Engineer: The target is a DUF6292 family protein from Streptomyces.

Target sequence: MTELPHDAYMSLVRDELESVGVAPRQWWTEAGDVLEAVLEFARDSVSGDAWPQGVYLGWDQDRGWALYEPGGGGLADESPLGRTVGGYAHPREVALICAHQLRHGTEPEPGPVGALPPWDGGDAVFEAVTSWAAQL

Starting antibody Fv, written H: for heavy and L: for light and numbered straight along each chain: VH: QVQLQESGPGLVKPSETLSLTCSISGVNIFFHKLSWIRQSPGKGLEWIGYIMSFGRINYNPSLKSRLTISVDTSKNQFSLKITSVTAADTAVYYCASRLMSSSEYSEYWGQGTPVTVSS VL: EIVLTQSPATLSVSPGGRASLSCRASQSVKDFLSWYQQKPGQAPRLVIYGASNRATDISPRFSGSRSGTDFNLTISRMQSGDFAVYFCQQDLRTPYTFGQGTKLEIK

Co-folded model of the target and the binder:
């Protein structure tokens, strides 16, 4: 099976989401003009009051991480993931902030995430993704 | 049973806008990659572009300045517009849908609709 | 843009025989290569995806393989329904592209 440059990073984020109790129902990665990924949650993992149309976690190499609520007409409404989560942020930071926002929506901002296990893969992922995009 | 059906005018005058709709039944298209492809004797199969219902759109650069692809998830439909058409746009137009999934690979095509660009 | 070159343009095979169709990519597409079958008046039908995975309801007589940028579709024990035009397609990099087709006809 051929692996895209961001697949390993998305797998780490998926594993951390599972470890914090919001395992995705499905996920996928894709290579178009830009690299992208989606992680979909079961409706019972997501507050219906906060996200009446459901919500999923999206990533692409231009926008980084965001939450998307399906819109009624054809576009999903984008909500930022936390205040300043970087596009190559620590996978556990992504997962903790995502889990908070699945429960609460955007209104109470997430607090600090606390101590994170060692992980220094962000630069390697950035380089792999950037090298891929330069070949387009 | 998943079915895709293209609809729209079969004849379009030069310089006007080609407009097609693909209606899908039997599945919710929200997490599908929704594509337009056309086929002509001179150019064979040509990928036009795709839209995902979460908003990512990719167009063939050869057509990009004249293209609009859009989706209406509440109607389970997506559409194609090509402006300023010429005889080179005469083709059979197909819509196709691929479920984005980690566990299966499902791809569905419409039967195709011929479009002729003629005075 | 990635060019896919199919060969031969036409391949004649007797019923019950074996067909081997070639597709060469102008640069690496990894395993993001699909094969489609098209009969007259019909839409293309997916046969192989990911270089070697059979699509749903496709007979195990169809197999796909990859060596670098060279891809092959093999059809064993040819049946009447297998005579068609076959296209390869890459979906690694936009614009997605198709080969020009190989017509598989009865000998």
């Amino acid at each position: 099976m051929t692996e895209l440059p961001h697949d390993a990073y998305m797998s780490l984020v998926r594993d951390e989401l599972e470890s914090v109790g919001v395992a995705p129902r499905q996920w996928w990665t894709e290579a178009g003009d830009v690299l992208e990924a989606v992680l979909e949650f079961a409706r019972d993992s997501v507050s219906g009051d906060a996200w009446p149309q459901g919500v999923y976690l999206g990533w692409d190499q231009d926008r980084g991480w965001a939450l998307y609520e399906p819109g009624g007409g054809g576009l999903a409404d984008e909500s930022p993931l936390g205040r300043t989560v970087g596009g190559y942020a620590h996978p556990r930071e992504v997962a903790l902030i995502c889990a908070h926002q699945l429960r609460h929506g955007t209104e109470p901002e997430p607090g600090p995430v606390g101590a994170l296990p060692p992980w220094d893969g962000g630069d390697a992922v950035f380089e792999a993704v950037t090298s891929w995009a330069a070949q387009l | 049973q998943v079915q895709l059906q293209e609809s729209g005018p079969g004849l379009v005058k030069p310089s006007e806008t080609l407009s097609l709709t693909c209606s899908i039944s039997g599945v919710n298209i929200f997490f599908h990659k929704l594509s337009w492809i056309r086929q002509s004797p001179g150019k064979g199969l040509e990928w036009i572009g795709y839209i995902m219902s979460f908003g990512r759109i990719n167009y063939n650069p050869s057509l990009k300045s004249r293209l609009t692809i859009s989706v209406d998830t509440s109607k389970n439909q997506f559409s194609l517009k090509i402006t300023s058409v010429t005889a080179a746009d005469t083709a059979v137009y197909y819509c196709a849908s691929r479920l984005m999934s980690s566990s299966e690979y499902s791809e569905y095509w419409g039967q195709g609709t011929p479009v002729t660009v003629s005075s | 843009e990635i060019v896919l070159t199919q060969s031969p343009a036409t391949l004649s095979v007797s019923p019950g025989g074996r067909a081997s169709l070639s597709c060469r990519a102008s640069q690496s597409v990894k395993d993001f290569l699909s094969w489609y079958q098209q009969k007259p008046g019909q839409a293309p039908r997916l046969v192989i995806y990911g270089a070697s995975n059979r699509a749903t309801d496709i007979s195990p007589r169809f197999s796909g393989s990859r060596s670098g940028t060279d891809f092959n579709l093999t059809i064993s024990r040819m049946q009447s329904g297998d005579f068609a035009v076959y296209f390869c397609q890459q979906d690694l990099r936009t614009p997605y592209t198709f080969g020009q087709g190989t017509k598989l006809e009865i000998k």

Nothing here has been tested at the bench; the structures and the effects on binding are all model predictions.

The starting design is the first baseline. Step 1 is H:R98P, in CDR-H3. Does that swap give the target a stronger partner than the baseline?

Analyst: No, a much weaker one, by prediction. In the baseline, H:R98 forms a salt bridge with the target's E30. With H:P98 the model no longer settles on a binding arrangement, so there are no new contacts to read. A likely reason is charge: proline has none to offer an acidic residue. The baseline stays as it was.

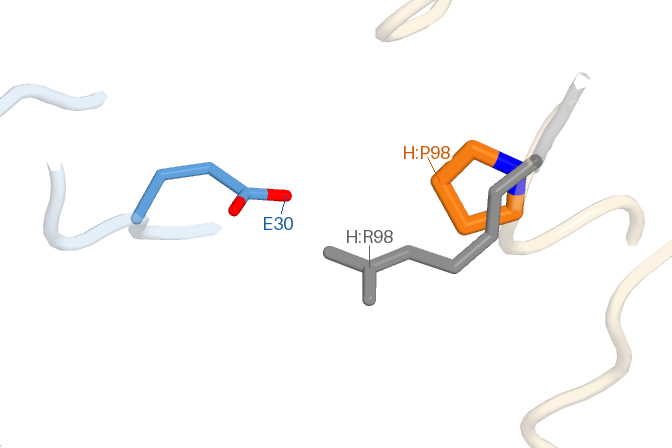
H:R98P beside the target's E30, with the old side chain in gray, the new one in orange and the target's residue in blue. Throughout, dashed lines are the polar contacts of just the one model drawn; the description keeps to bonds found in a majority of the models.

Engineer: Step 2 pairs two neighbors in CDR-H3, H:S101T and H:S102N. Would you keep that variant or drop it?

Analyst: Keep it; predicted binding improves. H:S101 hydrogen-bonds to the target's Q26, while H:T101 gives up that bond and rests against Q26 and W28 instead. H:N102 keeps what H:S102 had: a backbone-to-backbone hydrogen bond with W27, a side-chain hydrogen bond to W27's backbone, and packing on W27. Elsewhere, H:S53 gains a backbone pairing with A76 and L:F32 reaches A31, while H:M100 loses its packing on W28 and E30. Threonine's extra methyl group probably helps it pack, but the two swaps came together, so neither can claim the gain. Both go into the baseline.

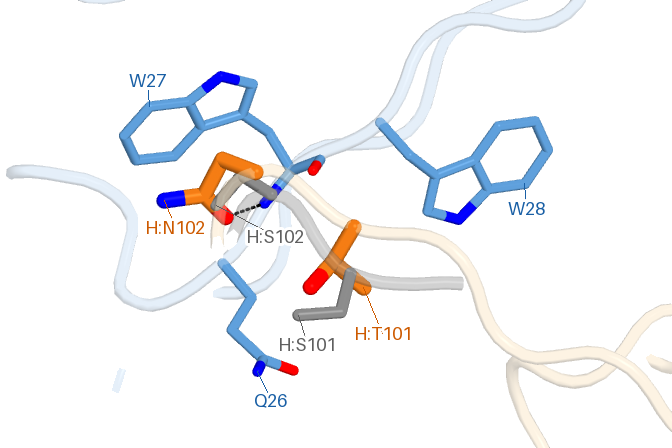
H:S101T and H:S102N with the target's Q26, W27 and W28.

Engineer: Step 3 is H:M52L, in CDR-H2. If I introduce it, does binding go down?

Analyst: Yes, it is predicted to drop a long way. H:M52 packs on the target's W28, and with H:L52 the model finds no arrangement it trusts. The contacts don't explain this. Both side chains are greasy and similar in size, so a loss this large is a surprise. The baseline keeps H:M52.

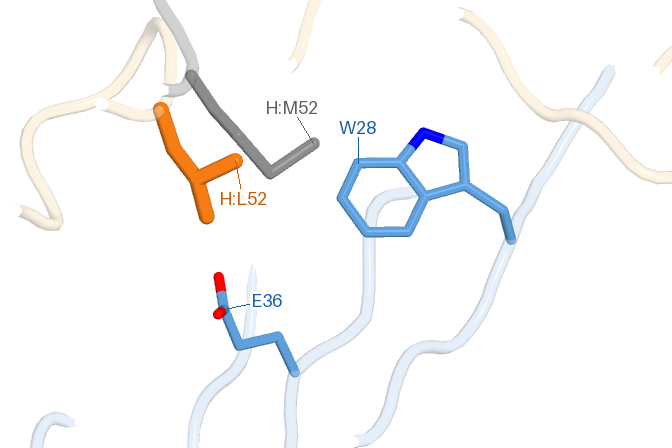
H:M52L with the target's W28 and E36.

Engineer: Step 4 changes both chains: H:F30M in CDR-H1 and L:Y96E in CDR-L3. Is the pair likely to make the binder stickier toward the target?

Analyst: No, it is predicted to be less sticky. H:F30 packs on the target's Y56 and P70, and H:M30 holds only P70. L:Y96 has just a loose touch on E30, and L:E96 finds no steady partner at all. H:F54 also loses W28, and H:T73 loses a backbone pairing with G73. In return, L:F32 gains W132 and L:R93 gains a hydrogen bond to L136's backbone. One plausible cause is that L:E96 puts a negative charge near the target's own acidic E30, though the pair can't be separated here. Neither swap is carried forward.

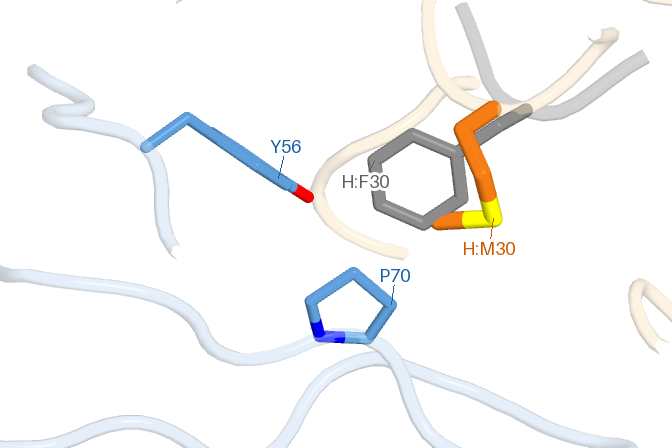
H:F30M with the target's Y56 and P70.

Engineer: Step 5 is H:F31N in CDR-H1 with H:S53L in CDR-H2. My supervisor wants to know whether this version is a better binder than the baseline.

Analyst: No, the two are predicted to be about on par. H:F31 packs on the target's V38, E40 and Y56. H:N31 gives up that packing but lies against W28 and hydrogen-bonds to E40. H:L53 keeps the backbone pairing with A76 that H:S53 had, and H:V71 picks up G74. Perhaps the new polar contact with E40 makes up for the lost greasy packing. With no gain, the baseline keeps H:F31 and H:S53.

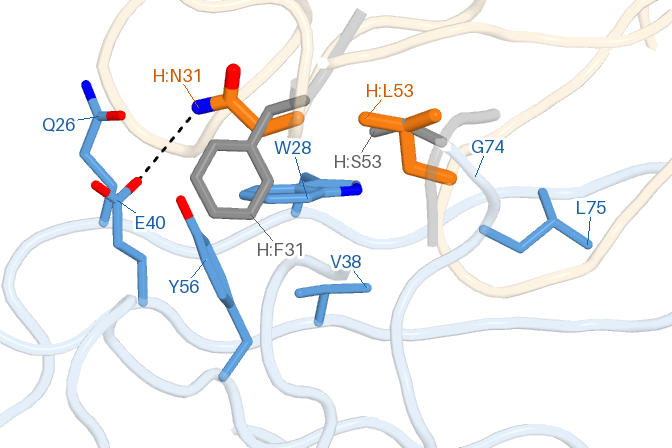
H:F31N and H:S53L with the target's Q26, W28, V38, E40, Y56, G74 and L75.

Engineer: Step 6 is all on the light chain: L:F32L in CDR-L1, L:Y49F in the framework and L:R93T in CDR-L3. Is the result a stronger partner than the baseline?

Analyst: No, a much weaker one, as modelled. L:F32 packs on the target's T2, L4 and A31, L:Y49 on M1, and L:R93 on L136. After the swaps, the model can't place the binder with any confidence. Each new side chain is smaller than the one it replaces, so this edge may simply lose contact surface. Which swap matters most is unknown. The baseline is unchanged.

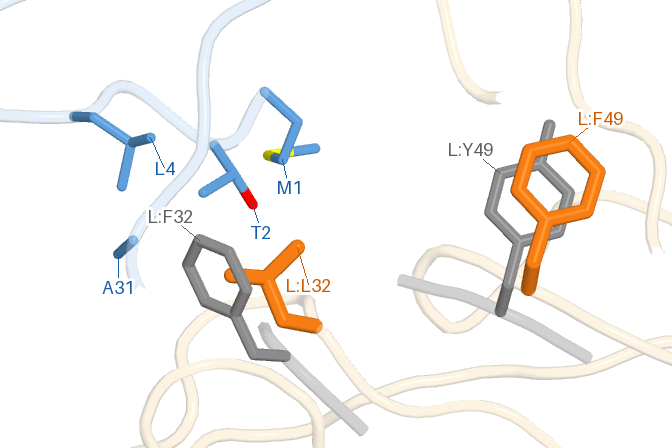
L:F32L and L:Y49F with the target's M1, T2, L4 and A31.

Engineer: Step 7 returns to CDR-H1 with a single swap, H:F31K. Keep it or drop it?

Analyst: Keep it; binding is predicted to improve. H:F31 packs on the target's V38, E40 and Y56. H:K31 forms a salt bridge with E40, hydrogen-bonds to Q26 and packs on W28, at the price of sitting near the like-charged R25. Around it, H:M52 gains E30 and H:E104 gains a hydrogen bond to Q26, while L:F32 loses A31. Since this swap stands alone, the gain belongs to it, and the likely reason is a positive charge meeting the acidic E40. H:K31 joins the baseline.

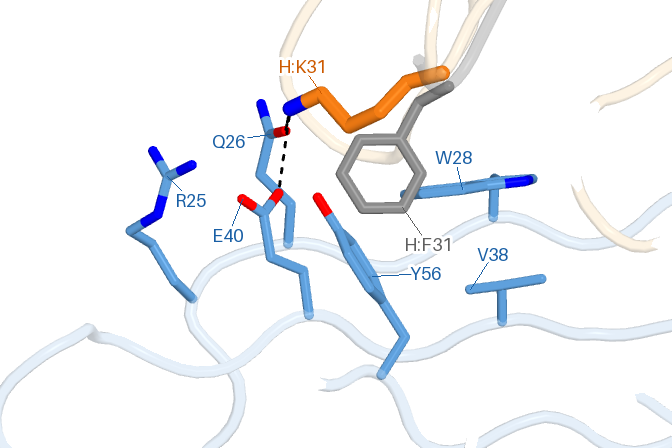
H:F31K with the target's R25, Q26, W28, V38, E40 and Y56.

Engineer: Step 8 combines H:R56Y in CDR-H2 with L:F32M in CDR-L1 and L:R93D in CDR-L3. Does binding go down with these?

Analyst: Yes, by a large margin in the predictions. H:R56 forms salt bridges with the target's E36 and D60 and packs on V34 and E36, despite having R63 nearby. L:F32 packs on L4. L:R93 packs on W132 and L136 and hydrogen-bonds to W132's backbone. The variant has no trustworthy pose. Tyrosine can't replace arginine's salt bridges, which may be part of the damage, but three swaps at once leave the blame open. All three are dropped.

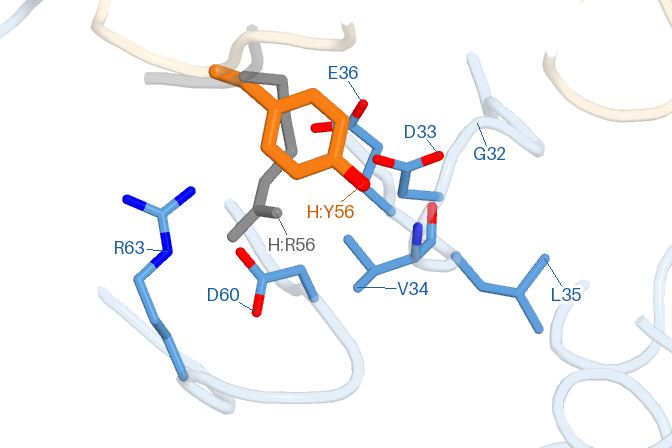
H:R56Y, laid onto the earlier design's pose, with the target's G32, D33, V34, L35, E36, D60 and R63.

Engineer: Step 9 is H:F30V in CDR-H1, H:N102Y in CDR-H3 and L:Y96H in CDR-L3. Is this likely to be stickier?

Analyst: No, likely far less sticky, according to the model. H:F30 packs on the target's Y56, P70 and A76. H:N102 holds W27 through packing and hydrogen bonds, and L:Y96 only grazes A31 and G32. None of the new residues can be placed reliably. Tyrosine is much bulkier than asparagine, so it may not fit against W27, but that is a guess among three swaps. The baseline stands.

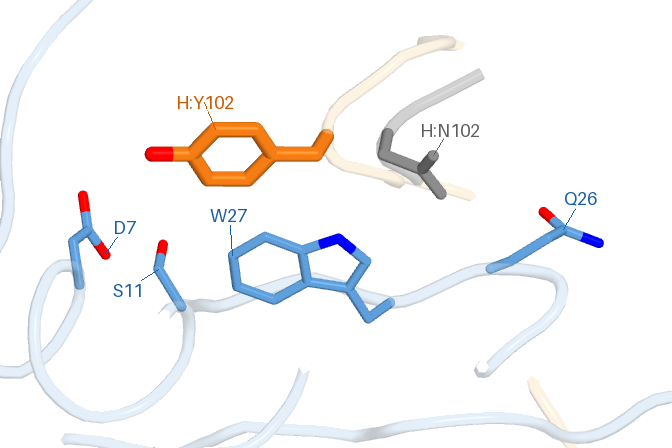
H:N102Y with the target's D7, S11, Q26 and W27.

Engineer: Step 10 tries H:F30V again, now with H:S53L in CDR-H2. My supervisor's question again: is it a better binder than the baseline?

Analyst: Yes, it is predicted to be the better binder. H:V30 only brushes the target's Y56 and P70, where H:F30 packed firmly on both and on A76. H:L53 keeps the backbone pairing with A76. The gains come from neighbors: H:F54 now packs on P70, H:K31 on E40 and H:N58 on G32. The smaller valine may leave H:F54 room to reach P70. The credit is shared, and both swaps enter the baseline.

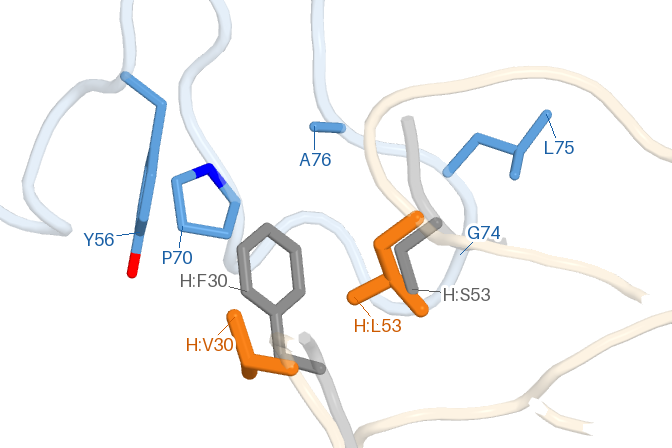
H:F30V and H:S53L with the target's Y56, P70, G74, L75 and A76.

Engineer: Step 11 is H:M52N and H:N58K in CDR-H2, plus L:K30V in CDR-L1. Stronger partner than the baseline, or not?

Analyst: Yes, a stronger one, by prediction. H:M52 packs on the target's E30, whereas H:N52 hydrogen-bonds to E36. H:N58 packs on G32 and D33 and hydrogen-bonds to D33's backbone, whereas H:K58 packs on D33 and forms a salt bridge with it. L:K30 hydrogen-bonds to E3's backbone, whereas L:V30 packs on T2. The whole pose also shifts: H:I29 and H:L34 reach L75 and H:L53 reaches Y56, while H:I51 loses L75, H:L53 loses its pairing with A76 and H:F54 loses W28. Lysine's charge suits acidic D33, which probably helps, though no swap is isolated. All three are carried forward.

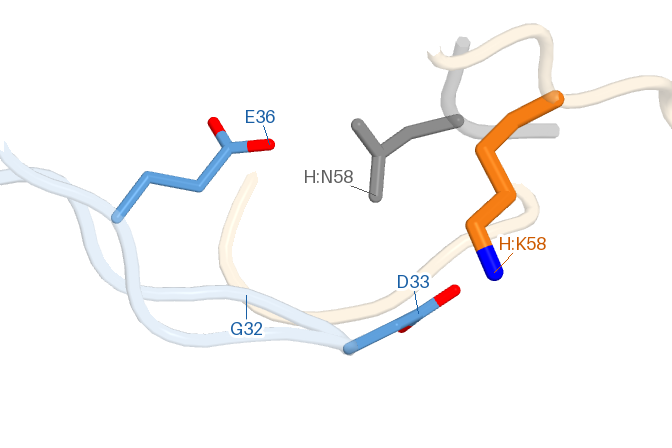
H:N58K with the target's G32, D33 and E36.

Engineer: Step 12 is H:L53R in CDR-H2 with H:M100Y in CDR-H3. Keep or drop?

Analyst: Drop it; predicted binding suffers badly. H:L53 packs on the target's Y56 and Y68, and H:M100 makes only slight contact with W28. The variant gives no dependable pose. Arginine puts a charge where a greasy side chain lay against two aromatic rings, a possible cause, but H:M100Y could equally be at fault. The baseline keeps H:L53 and H:M100.

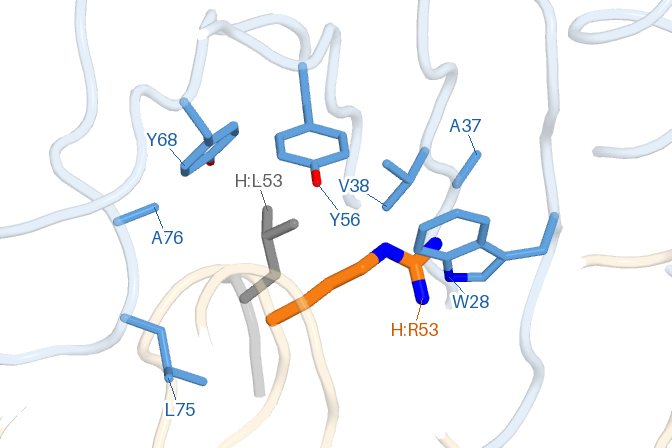
H:L53R, laid onto the earlier design's pose, with the target's W28, A37, V38, Y56, Y68, L75 and A76.

Engineer: Step 13 is H:K31F alone, which puts the starting residue back. Does binding go down?

Analyst: Yes, it is predicted to fall sharply. H:F31 still packs on the target's W28, E40 and Y56, as H:K31 did, but the salt bridge with E40 and the hydrogen bond to Q26 are gone. Nearby contacts reshuffle: H:L53 trades Y68 for V38, H:T73 trades G71 for G74, H:L34 loses L75 and L:L92 gains L136. With the packing largely kept, the missing charge is the likeliest reason. H:K31 stays in the baseline.

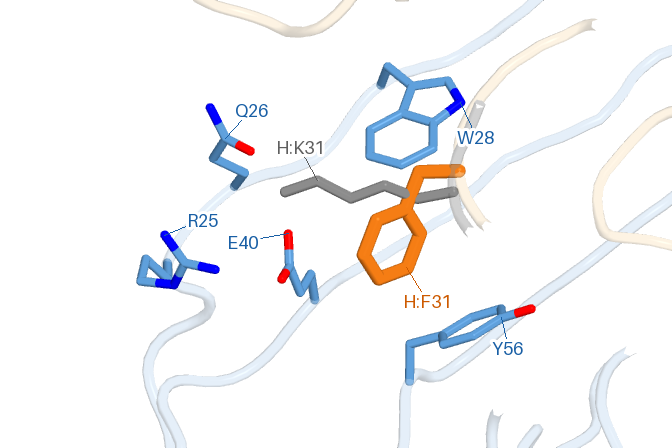
H:K31F with the target's R25, Q26, W28, E40 and Y56.

Engineer: Step 14 is H:G55L in CDR-H2, L:V30M in CDR-L1 and L:L92F in CDR-L3. Is it likely to be stickier?

Analyst: No, likely less sticky, by prediction. On paper the new residues touch more. H:L55 packs on the target's Y68, where H:G55 barely met G74. L:M30 keeps T2 and adds W132. L:F92 keeps W132 and adds L136 and a backbone pairing with G32. H:V30 gains Y56, H:I51 gains L75 and H:L53 regains its pairing with A76, but H:I29 and H:L34 lose L75 and H:L53 loses Y56. These contacts don't settle why the prediction is worse. The three swaps are dropped.

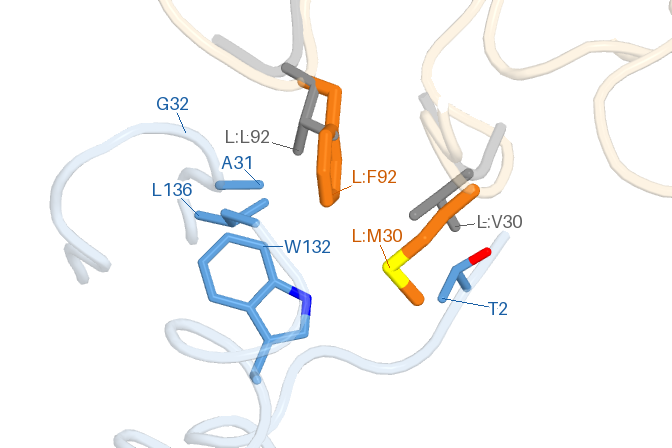
L:V30M and L:L92F with the target's T2, A31, G32, W132 and L136.

Engineer: Which design is the overall best?

Analyst: The baseline from step 11, predicted to bind far better than the start. It carries H:F30V, H:F31K, H:M52N, H:S53L, H:N58K, H:S101T, H:S102N and L:K30V.

Final design: VH: QVQLQESGPGLVKPSETLSLTCSISGVNIVKHKLSWIRQSPGKGLEWIGYINLFGRIKYNPSLKSRLTISVDTSKNQFSLKITSVTAADTAVYYCASRLMTNSEYSEYWGQGTPVTVSS VL: EIVLTQSPATLSVSPGGRASLSCRASQSVVDFLSWYQQKPGQAPRLVIYGASNRATDISPRFSGSRSGTDFNLTISRMQSGDFAVYFCQQDLRTPYTFGQGTKLEIK

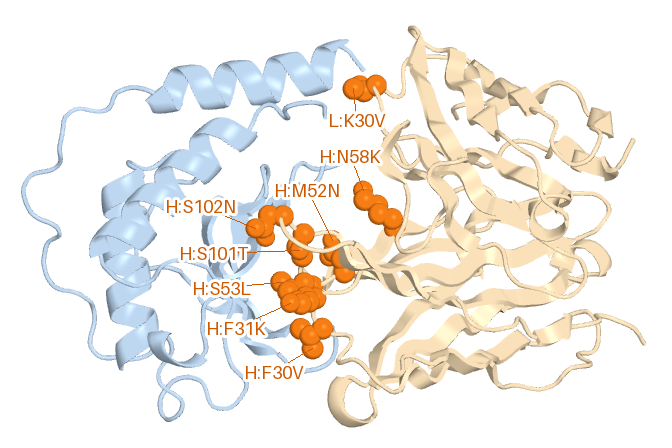
The whole final complex, with the target in pale blue, the binder in pale orange and the side chains that differ from the start as orange spheres.

Engineer: So what does this target want from a binder?

Analyst: The predictions favor positive charge opposite its acidic patches. The clearest case is H:31, where lysine meets E40: it beat phenylalanine going in, and putting phenylalanine back cost a great deal. Asparagine there, tested alongside H:S53L, only matched phenylalanine. H:R56 bridges E36 and D60, H:K58 bridges D33 and H:K33 bridges E30. The first two have support only from combined swaps, and H:K33 was never varied.

In CDR-H3, the predictions favor a small polar residue at H:102 to hold W27, and threonine at H:101 against Q26 and W28. H:53 seems to want a greasy side chain near Y56 and Y68. H:30 accepts a small valine. H:52 does well as asparagine beside E36, in company with other swaps. On the light chain, L:F32 and L:R93 look worth keeping for L4, A31 and L136, though their replacements were always tested in groups.

As for what to avoid, proline at H:98 and leucine at H:52 each did great harm alone, at least in the earlier baselines where they were tried. More doubtfully, the predictions also speak against acidic residues at L:93 and L:96, arginine at H:53 and tyrosine at H:56 or H:102. Nor is extra contact a goal in itself: step 14 added plenty and was still predicted to bind worse.